Researcher: The target is ribonuclease P protein component from the Patescibacteria group. The site poses a mixed chemical problem: greasy side chains and exposed strand backbone lie beside positively charged lysines and arginines. A binder has to cover the first without leaving the second unanswered. The binder here is a nanobody, numbered sequentially along the chain shown.

Target sequence: MLSAKHRLRHEKDIKALFAEGKGVFDAVCGLKYRKNGLSDSRFAVVVGTKVSKSAVDRNKVRRRIRSVLEARMDAIKPGYDVAFLVRPGAIKKDFKAIETAVVSSLTRAKLL

Starting nanobody: EVQLVESGGGLVQAGGSLRLSCVASGINIADSFLAWYRQPPGNERDWVATIFVFFIFYADSVKGRFTVSRDNAKNTLYLQMNSLEPEDTATYYCWDDRHKIWGQGTLVTVSS

Modeller: Nothing discussed here has been made or assayed; the structures are computed, and so is every effect on binding. In the starting model, the binder's Phe33, Phe52, Phe55 and Phe57 cover target residues including Phe18, Phe25 and Leu85. Binder Asp31, Asp60 and Asp97 form salt bridges with target Arg87, Lys15 and Lys32, in that order.

Researcher: Start with Asp97 in CDR3. Would you expect D97L to loosen this binder's hold on the target?

Modeller: Yes, the predicted hold loosens greatly. Asp97 pairs with target Lys32, and its side chain hydrogen-bonds to the backbone of Gly23. Leu97 gets no reliable placement in the model. A likely reason is that leucine offers neither charge nor polarity. The parent sequence stays as it is.

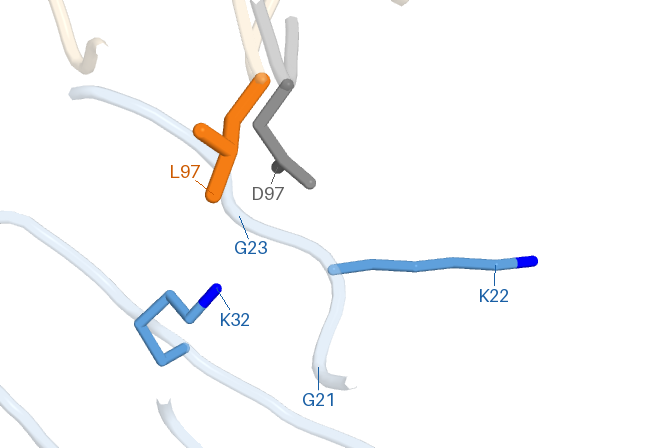
Close-up of D97L, with the old side chain gray, the new one orange, and target residues Gly21, Lys22, Gly23 and Lys32 blue. The close-ups each come from a single predicted structure, whose polar contacts are dashed; only those that persist from model to model count as bonds in the text.

Researcher: Now CDR2, where Phe55 lies against target Val46, Leu85 and Val86, and Phe57 against Phe18 and Leu85. Characterise the binding outcome of F55M/F57L.

Modeller: Strongly impaired binding, by prediction. Neither new side chain is placed with confidence, so there are no new contacts to read. Both replacements keep a greasy character but give up an aromatic ring, which may be the cost. The round can't divide the blame, and both phenylalanines stay.

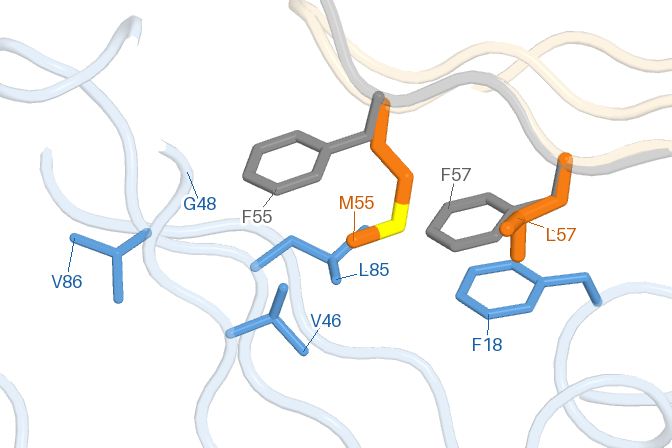
Close-up of F55M/F57L laid onto the earlier design's pose, with target residues Phe18, Val46, Gly48, Leu85 and Val86.

Researcher: Is the F33Y/D97Y variant worth pursuing for binding?

Modeller: No, it is predicted to bind far worse. Phe33, in CDR1, packs against target Phe25, Gly30, Leu31, Lys32 and Leu85, while Asp97 holds Lys32 and Gly23. The model is unsure where either tyrosine goes. Losing the negative charge at 97 is a plausible cause, but the pair leaves F33Y unjudged. The parent sequence is unchanged.

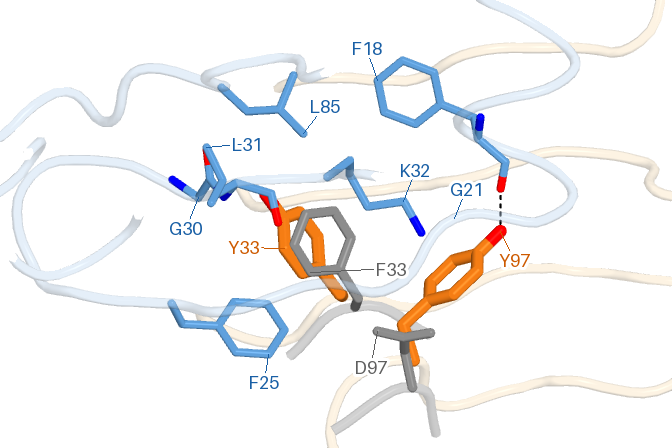
Close-up of F33Y/D97Y, with target residues Phe18, Gly21, Phe25, Gly30, Leu31, Lys32 and Leu85.

Researcher: Thr50, in CDR2, sits against target Phe18. Would T50I be a gain or a loss for binding to the target?

Modeller: A loss, and a large one in the predictions. Ile50 has no trustworthy position in the model. Isoleucine is bulkier than threonine and lacks its hydroxyl; either could matter, and the contacts don't say which. Thr50 stays.

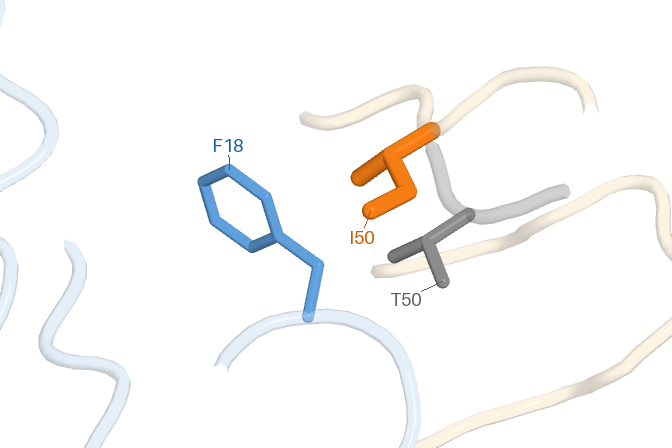
Close-up of T50I beside target residue Phe18.

Researcher: Back to 55 and 57, with different side chains. In which direction does F55H/F57Y push binding?

Modeller: Upward, by prediction. His55 still packs on target Val46 and Leu85, and its side chain now hydrogen-bonds to the backbone of Val86. Tyr57 keeps Phe18, gives up Leu85 and reaches Ile14. Perhaps rings with some polarity suit this partly greasy, partly polar surface, though the two effects can't be separated. Both replacements enter the parent sequence.

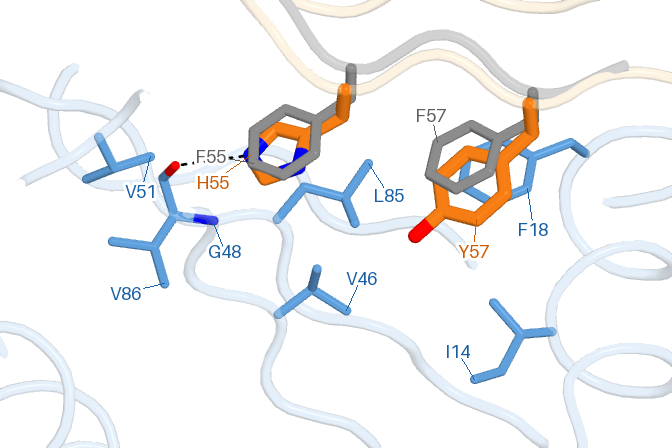
Close-up of F55H/F57Y, with target residues Ile14, Phe18, Val46, Gly48, Val51, Leu85 and Val86.

Researcher: If you have time, could you check for me whether D97Y, on its own this time, gives the target a stronger partner than the parent sequence?

Modeller: No, a much weaker one is predicted. Asp97 still has its salt bridge to target Lys32 and its side-chain hydrogen bond to the Gly23 backbone, and Tyr97 can't be placed confidently. Tyrosine is polar but normally uncharged, so the missing negative charge is the likeliest explanation. Asp97 remains.

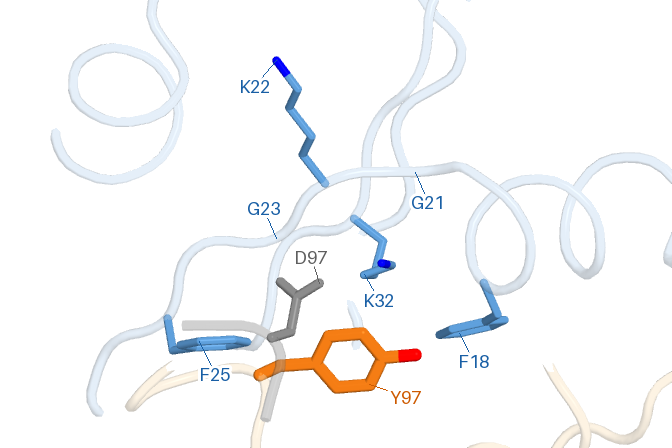
Close-up of D97Y, with target residues Phe18, Gly21, Lys22, Gly23, Phe25 and Lys32.

Researcher: Phe52, in CDR2, touches target Phe25, Cys29, Gly30, Leu85 and Arg87; Arg98, in CDR3, touches Phe25. Would you expect F52W/R98M to loosen this binder's hold on the target?

Modeller: Yes, it loosens in the predictions. Trp52 keeps all five neighbors and Met98 keeps Phe25, so the direct contacts don't explain the loss. Nearby, though, binder Phe33 gives up Gly30, Leu31 and Leu85 and shifts onto Phe18. The larger tryptophan may crowd it, but the paired change leaves that open. Neither replacement is kept.

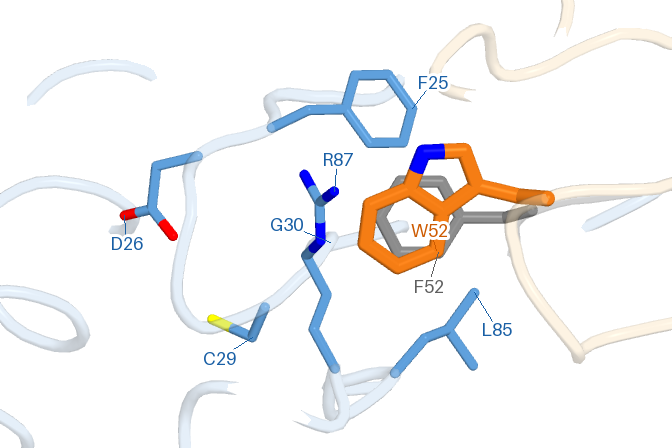
Close-up of F52W, from the round with R98M, showing target residues Phe25, Asp26, Cys29, Gly30, Leu85 and Arg87.

Researcher: Phe54, also in CDR2, lies on target Lys50 and Pro88. Characterise the binding outcome of F54V.

Modeller: Improved binding, by prediction. Val54 keeps both neighbors with a smaller side chain, while binder Tyr57 loses its contact with Ile14. Nothing in these contacts accounts for the gain; they show only that a large ring isn't needed to reach Lys50 and Pro88. Val54 joins the parent sequence.

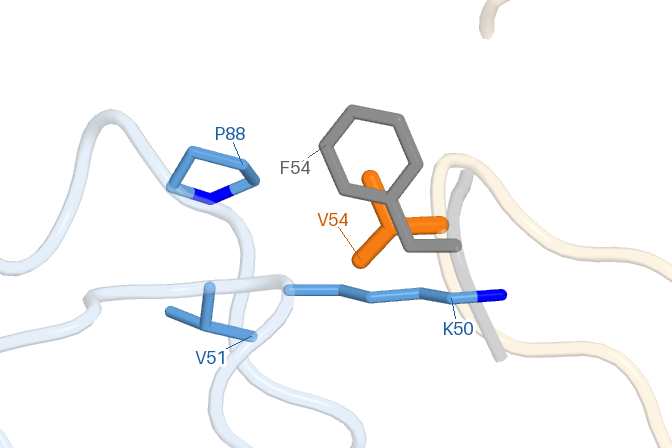
Close-up of F54V, with target residues Lys50, Val51 and Pro88.

Researcher: Is the D97N variant worth pursuing for binding?

Modeller: No, it is predicted to bind worse. Asn97 keeps the side-chain hydrogen bond to the Gly23 backbone but loses the salt bridge with target Lys32. Asparagine is close to aspartate in size, so the missing charge is the natural suspect. Two contacts elsewhere also go: Val54 with Pro88, and a hydrogen bond from the Tyr58 backbone to Lys15. Asp97 stays.

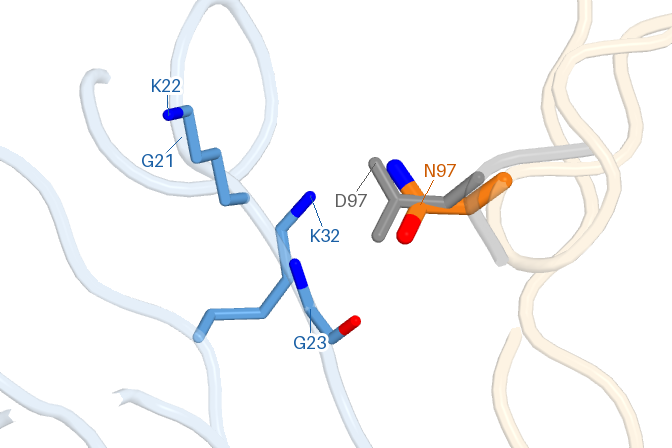
Close-up of D97N, with target residues Gly21, Lys22, Gly23 and Lys32.

Researcher: Would T50Y be a gain or a loss for binding to the target?

Modeller: A loss, again predicted to be large. Tyr50 keeps target Phe18 and even adds Lys32. Meanwhile, the hydrogen bond from the Asp31 backbone to Arg87 disappears, as does Phe33's contact with Leu31. Tyrosine's bulk may disturb its surroundings, and isoleucine was also bulkier than threonine. Thr50 stays.

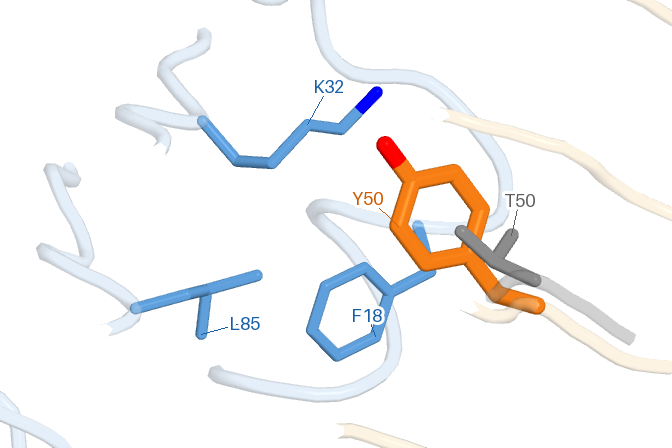
Close-up of T50Y, with target residues Phe18, Lys32 and Leu85.

Researcher: In which direction does Y57F/D97E push binding?

Modeller: Downward, in the predictions. Phe57 keeps target Phe18 and regains Leu85. Glu97 preserves both the salt bridge to Lys32 and the side-chain hydrogen bond to the Gly23 backbone, and adds Phe25. Yet Phe33 loses Gly30 and Leu31, and the Asp31 backbone loses its bond to Arg87. Glutamate's extra length might cause that shift, but the round can't separate it from the lost tyrosine hydroxyl. The parent sequence keeps Tyr57 and Asp97.

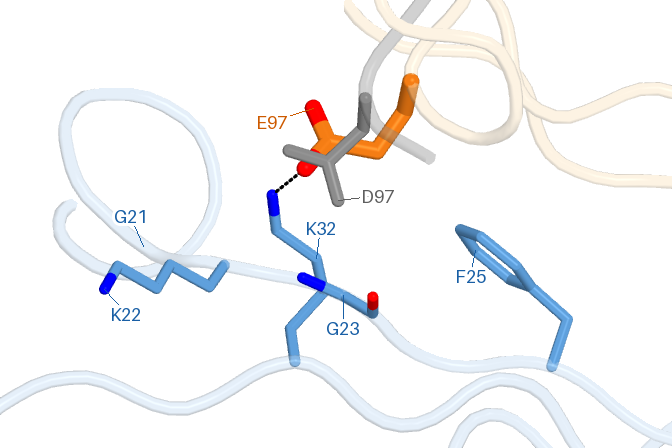
Close-up of D97E, from the round with Y57F, showing target residues Gly21, Lys22, Gly23, Phe25 and Lys32.

Researcher: Lys100, in CDR3, makes only a faint contact with target Gly23. If you have time, could you check for me whether F52L/K100E gives the target a stronger partner than the parent sequence?

Modeller: No, a much weaker one is expected. Neither replacement has a dependable modelled position. Leucine lacks the ring that Phe52 lays across Phe25, Cys29, Gly30, Leu85 and Arg87, which may weigh more than a change at the lightly engaged 100, but the pair doesn't prove it. Phe52 and Lys100 stay.

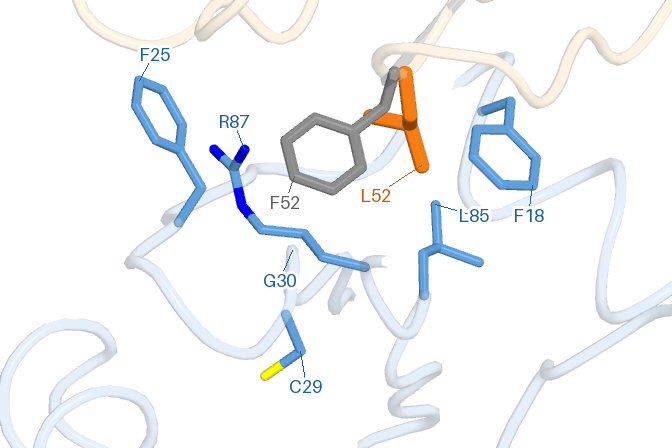
Close-up of F52L, from the round with K100E, laid onto the earlier design's pose with target residues Phe18, Phe25, Cys29, Gly30, Leu85 and Arg87.

Researcher: Ser32, in CDR1, only grazes target Phe25, next to the well-buried Phe33. Would you expect S32W/F33Y to loosen this binder's hold on the target?

Modeller: Yes, the predicted hold loosens greatly. Trp32 finds no lasting contact with the target. Tyr33 keeps Phe25 and Lys32 and gains Phe18, but loses Gly23, Gly30, Leu31 and Leu85. Asp97 also loses its hydrogen bond to the Gly23 backbone. The added bulk and polarity may shift this region, with no way to apportion the harm. Neither replacement is kept.

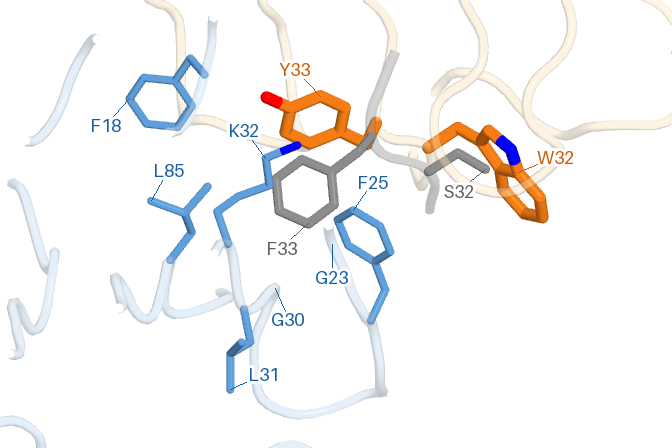
Close-up of S32W/F33Y, with target residues Phe18, Gly23, Phe25, Gly30, Leu31, Lys32 and Leu85.

Researcher: Asp31, in CDR1, meets target Arg87 through a salt bridge and a backbone hydrogen bond. Characterise the binding outcome of D31K/F52H.

Modeller: Severely impaired binding, by prediction. The model settles on no clear position for Lys31 or His52. Lysine would bring positive charge toward positively charged Arg87, a probable source of repulsion, but the change at Phe52 could be just as costly. Both original residues remain.

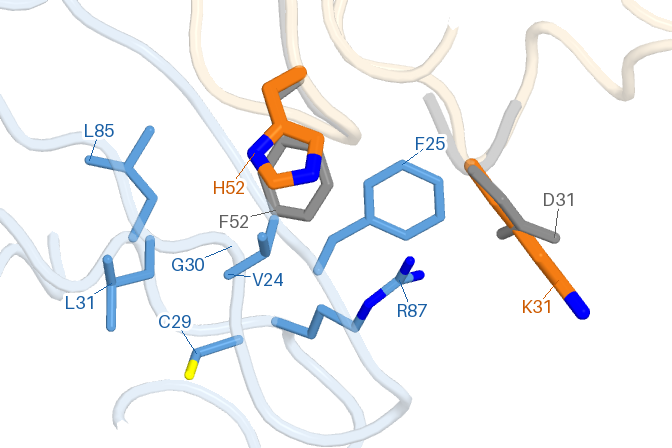
Close-up of D31K/F52H laid onto the earlier design's pose, with target residues Val24, Phe25, Cys29, Gly30, Leu31, Leu85 and Arg87.

Researcher: Is the D31E variant worth pursuing for binding?

Modeller: Not for binding; it's predicted to be about the same. Glu31 keeps the negative charge but loses both the salt bridge and the backbone hydrogen bond, leaving light contact with target Phe25 and Arg87. Those two interactions therefore seem to add little to the predicted hold. Asp31 stays in the parent sequence.

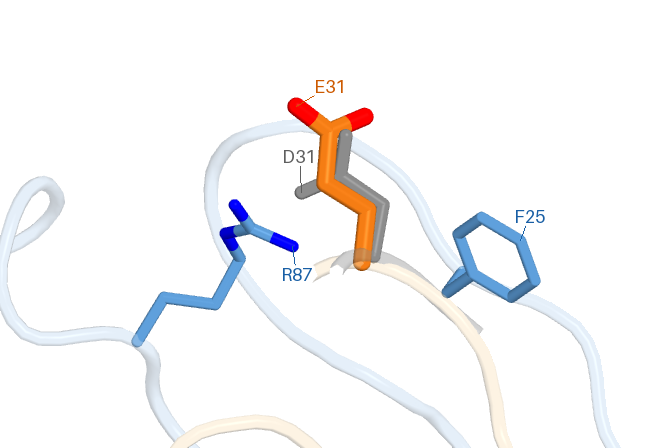
Close-up of D31E, with target residues Phe25 and Arg87.

Researcher: Tyr58, in CDR2, offers a backbone hydrogen bond to target Lys15. Would F52G/Y58W be a gain or a loss for binding to the target?

Modeller: A loss, and a large one in the predictions. Neither residue is confidently positioned. Glycine has no side chain to cover the greasy surface under Phe52, which is a reasonable explanation, though Y58W isn't tested separately. The parent sequence is unchanged.

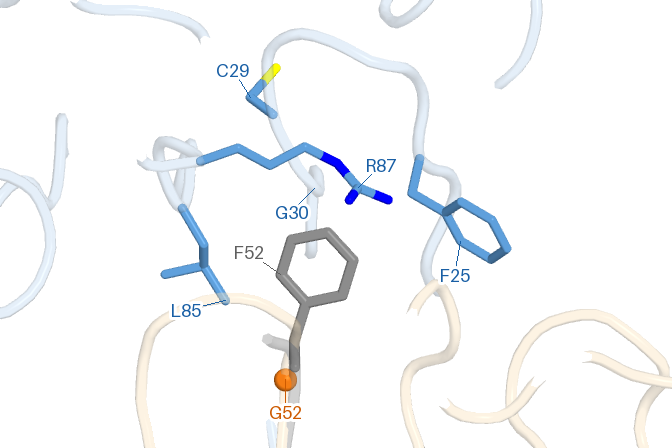
Close-up of F52G, from the round with Y58W, laid onto the earlier design's pose with target residues Phe25, Cys29, Gly30, Leu85 and Arg87.

Researcher: In which direction does D31E/D97S push binding?

Modeller: Downward, by prediction. Glu31 keeps the backbone hydrogen bond to target Arg87, without the salt bridge. Ser97 loses both of Asp97's interactions and only brushes Lys32. Since D31E alone changes little, the loss points to D97S, where serine is polar but carries no charge. Both aspartates stay.

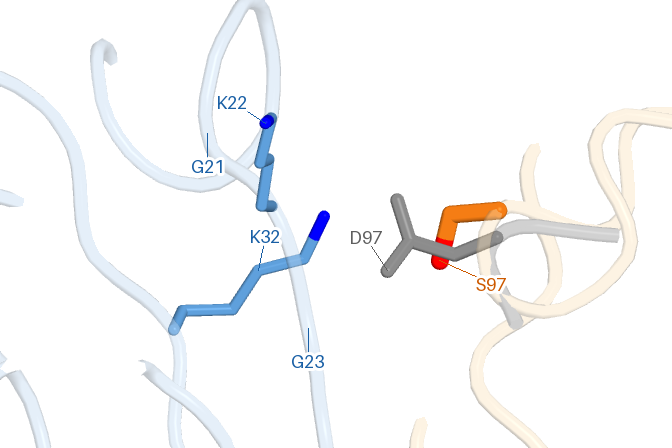
Close-up of D97S, from the round with D31E, showing target residues Gly21, Lys22, Gly23 and Lys32.

Researcher: If you have time, could you check for me whether H55Y/K100E gives the target a stronger partner than the parent sequence?

Modeller: Yes, a stronger partner is predicted. Tyr55 packs on target Val46, Leu85 and Val86, and its side chain hydrogen-bonds to the backbone of Val46, Gly48 and Val86. Glu100 only skims Lys22. Tyrosine's mix of ring and hydroxyl offers a sensible reason, but K100E's share is unknown. Both replacements are carried forward.

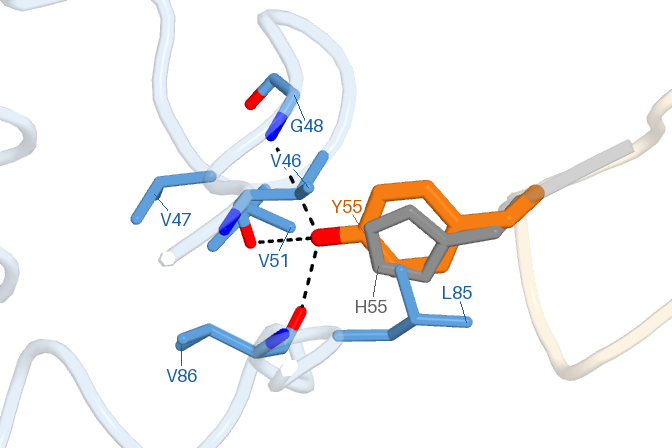
Close-up of H55Y, from the round with K100E, showing target residues Val46, Val47, Gly48, Val51, Leu85 and Val86.

Researcher: Which sequence comes out best overall?

Modeller: This last one. It differs from the start by F54V, F55Y, F57Y and K100E, and is predicted to bind far better.

Best nanobody: EVQLVESGGGLVQAGGSLRLSCVASGINIADSFLAWYRQPPGNERDWVATIFVVYIYYADSVKGRFTVSRDNAKNTLYLQMNSLEPEDTATYYCWDDRHEIWGQGTLVTVSS

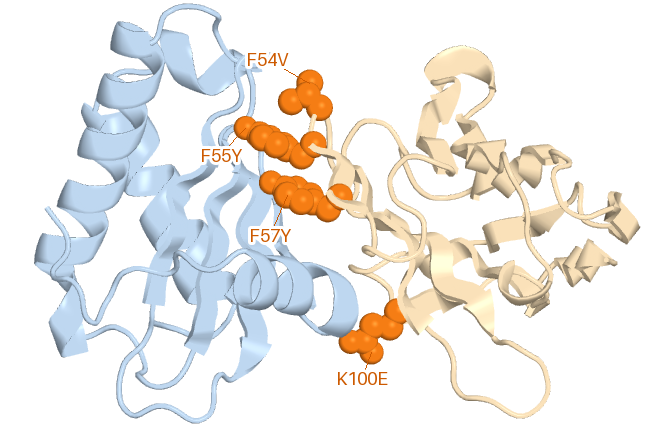
The whole final complex, with the target pale blue, the nanobody pale orange, and the side chains that differ from the start shown as orange spheres.

Researcher: So what does this target want from a binder?

Modeller: The predictions favor aspartate at 97, facing target Lys32 and the Gly23 backbone. Leucine, tyrosine and asparagine each lose there alone, serine very probably does too, and even glutamate sits in a losing pair.

At 52, keep phenylalanine over Phe25, Gly30 and Leu85: tryptophan, leucine, histidine and glycine all appear in losing rounds, though always with a partner. Phe33 also looks worth keeping, with the same caution. At 50, stay with small, polar threonine beside Phe18, and avoid isoleucine or tyrosine.

Position 55 favors a ring that can also hydrogen-bond to the strand backbone, with tyrosine the best seen. Tyrosine at 57 is a reasonable choice, but never isolated. At 54, valine beats phenylalanine outright.

At 31, aspartate and glutamate are nearly interchangeable; lysine is a risk beside Arg87. The separate effects of changes at 32, 58, 98 and 100 remain unresolved.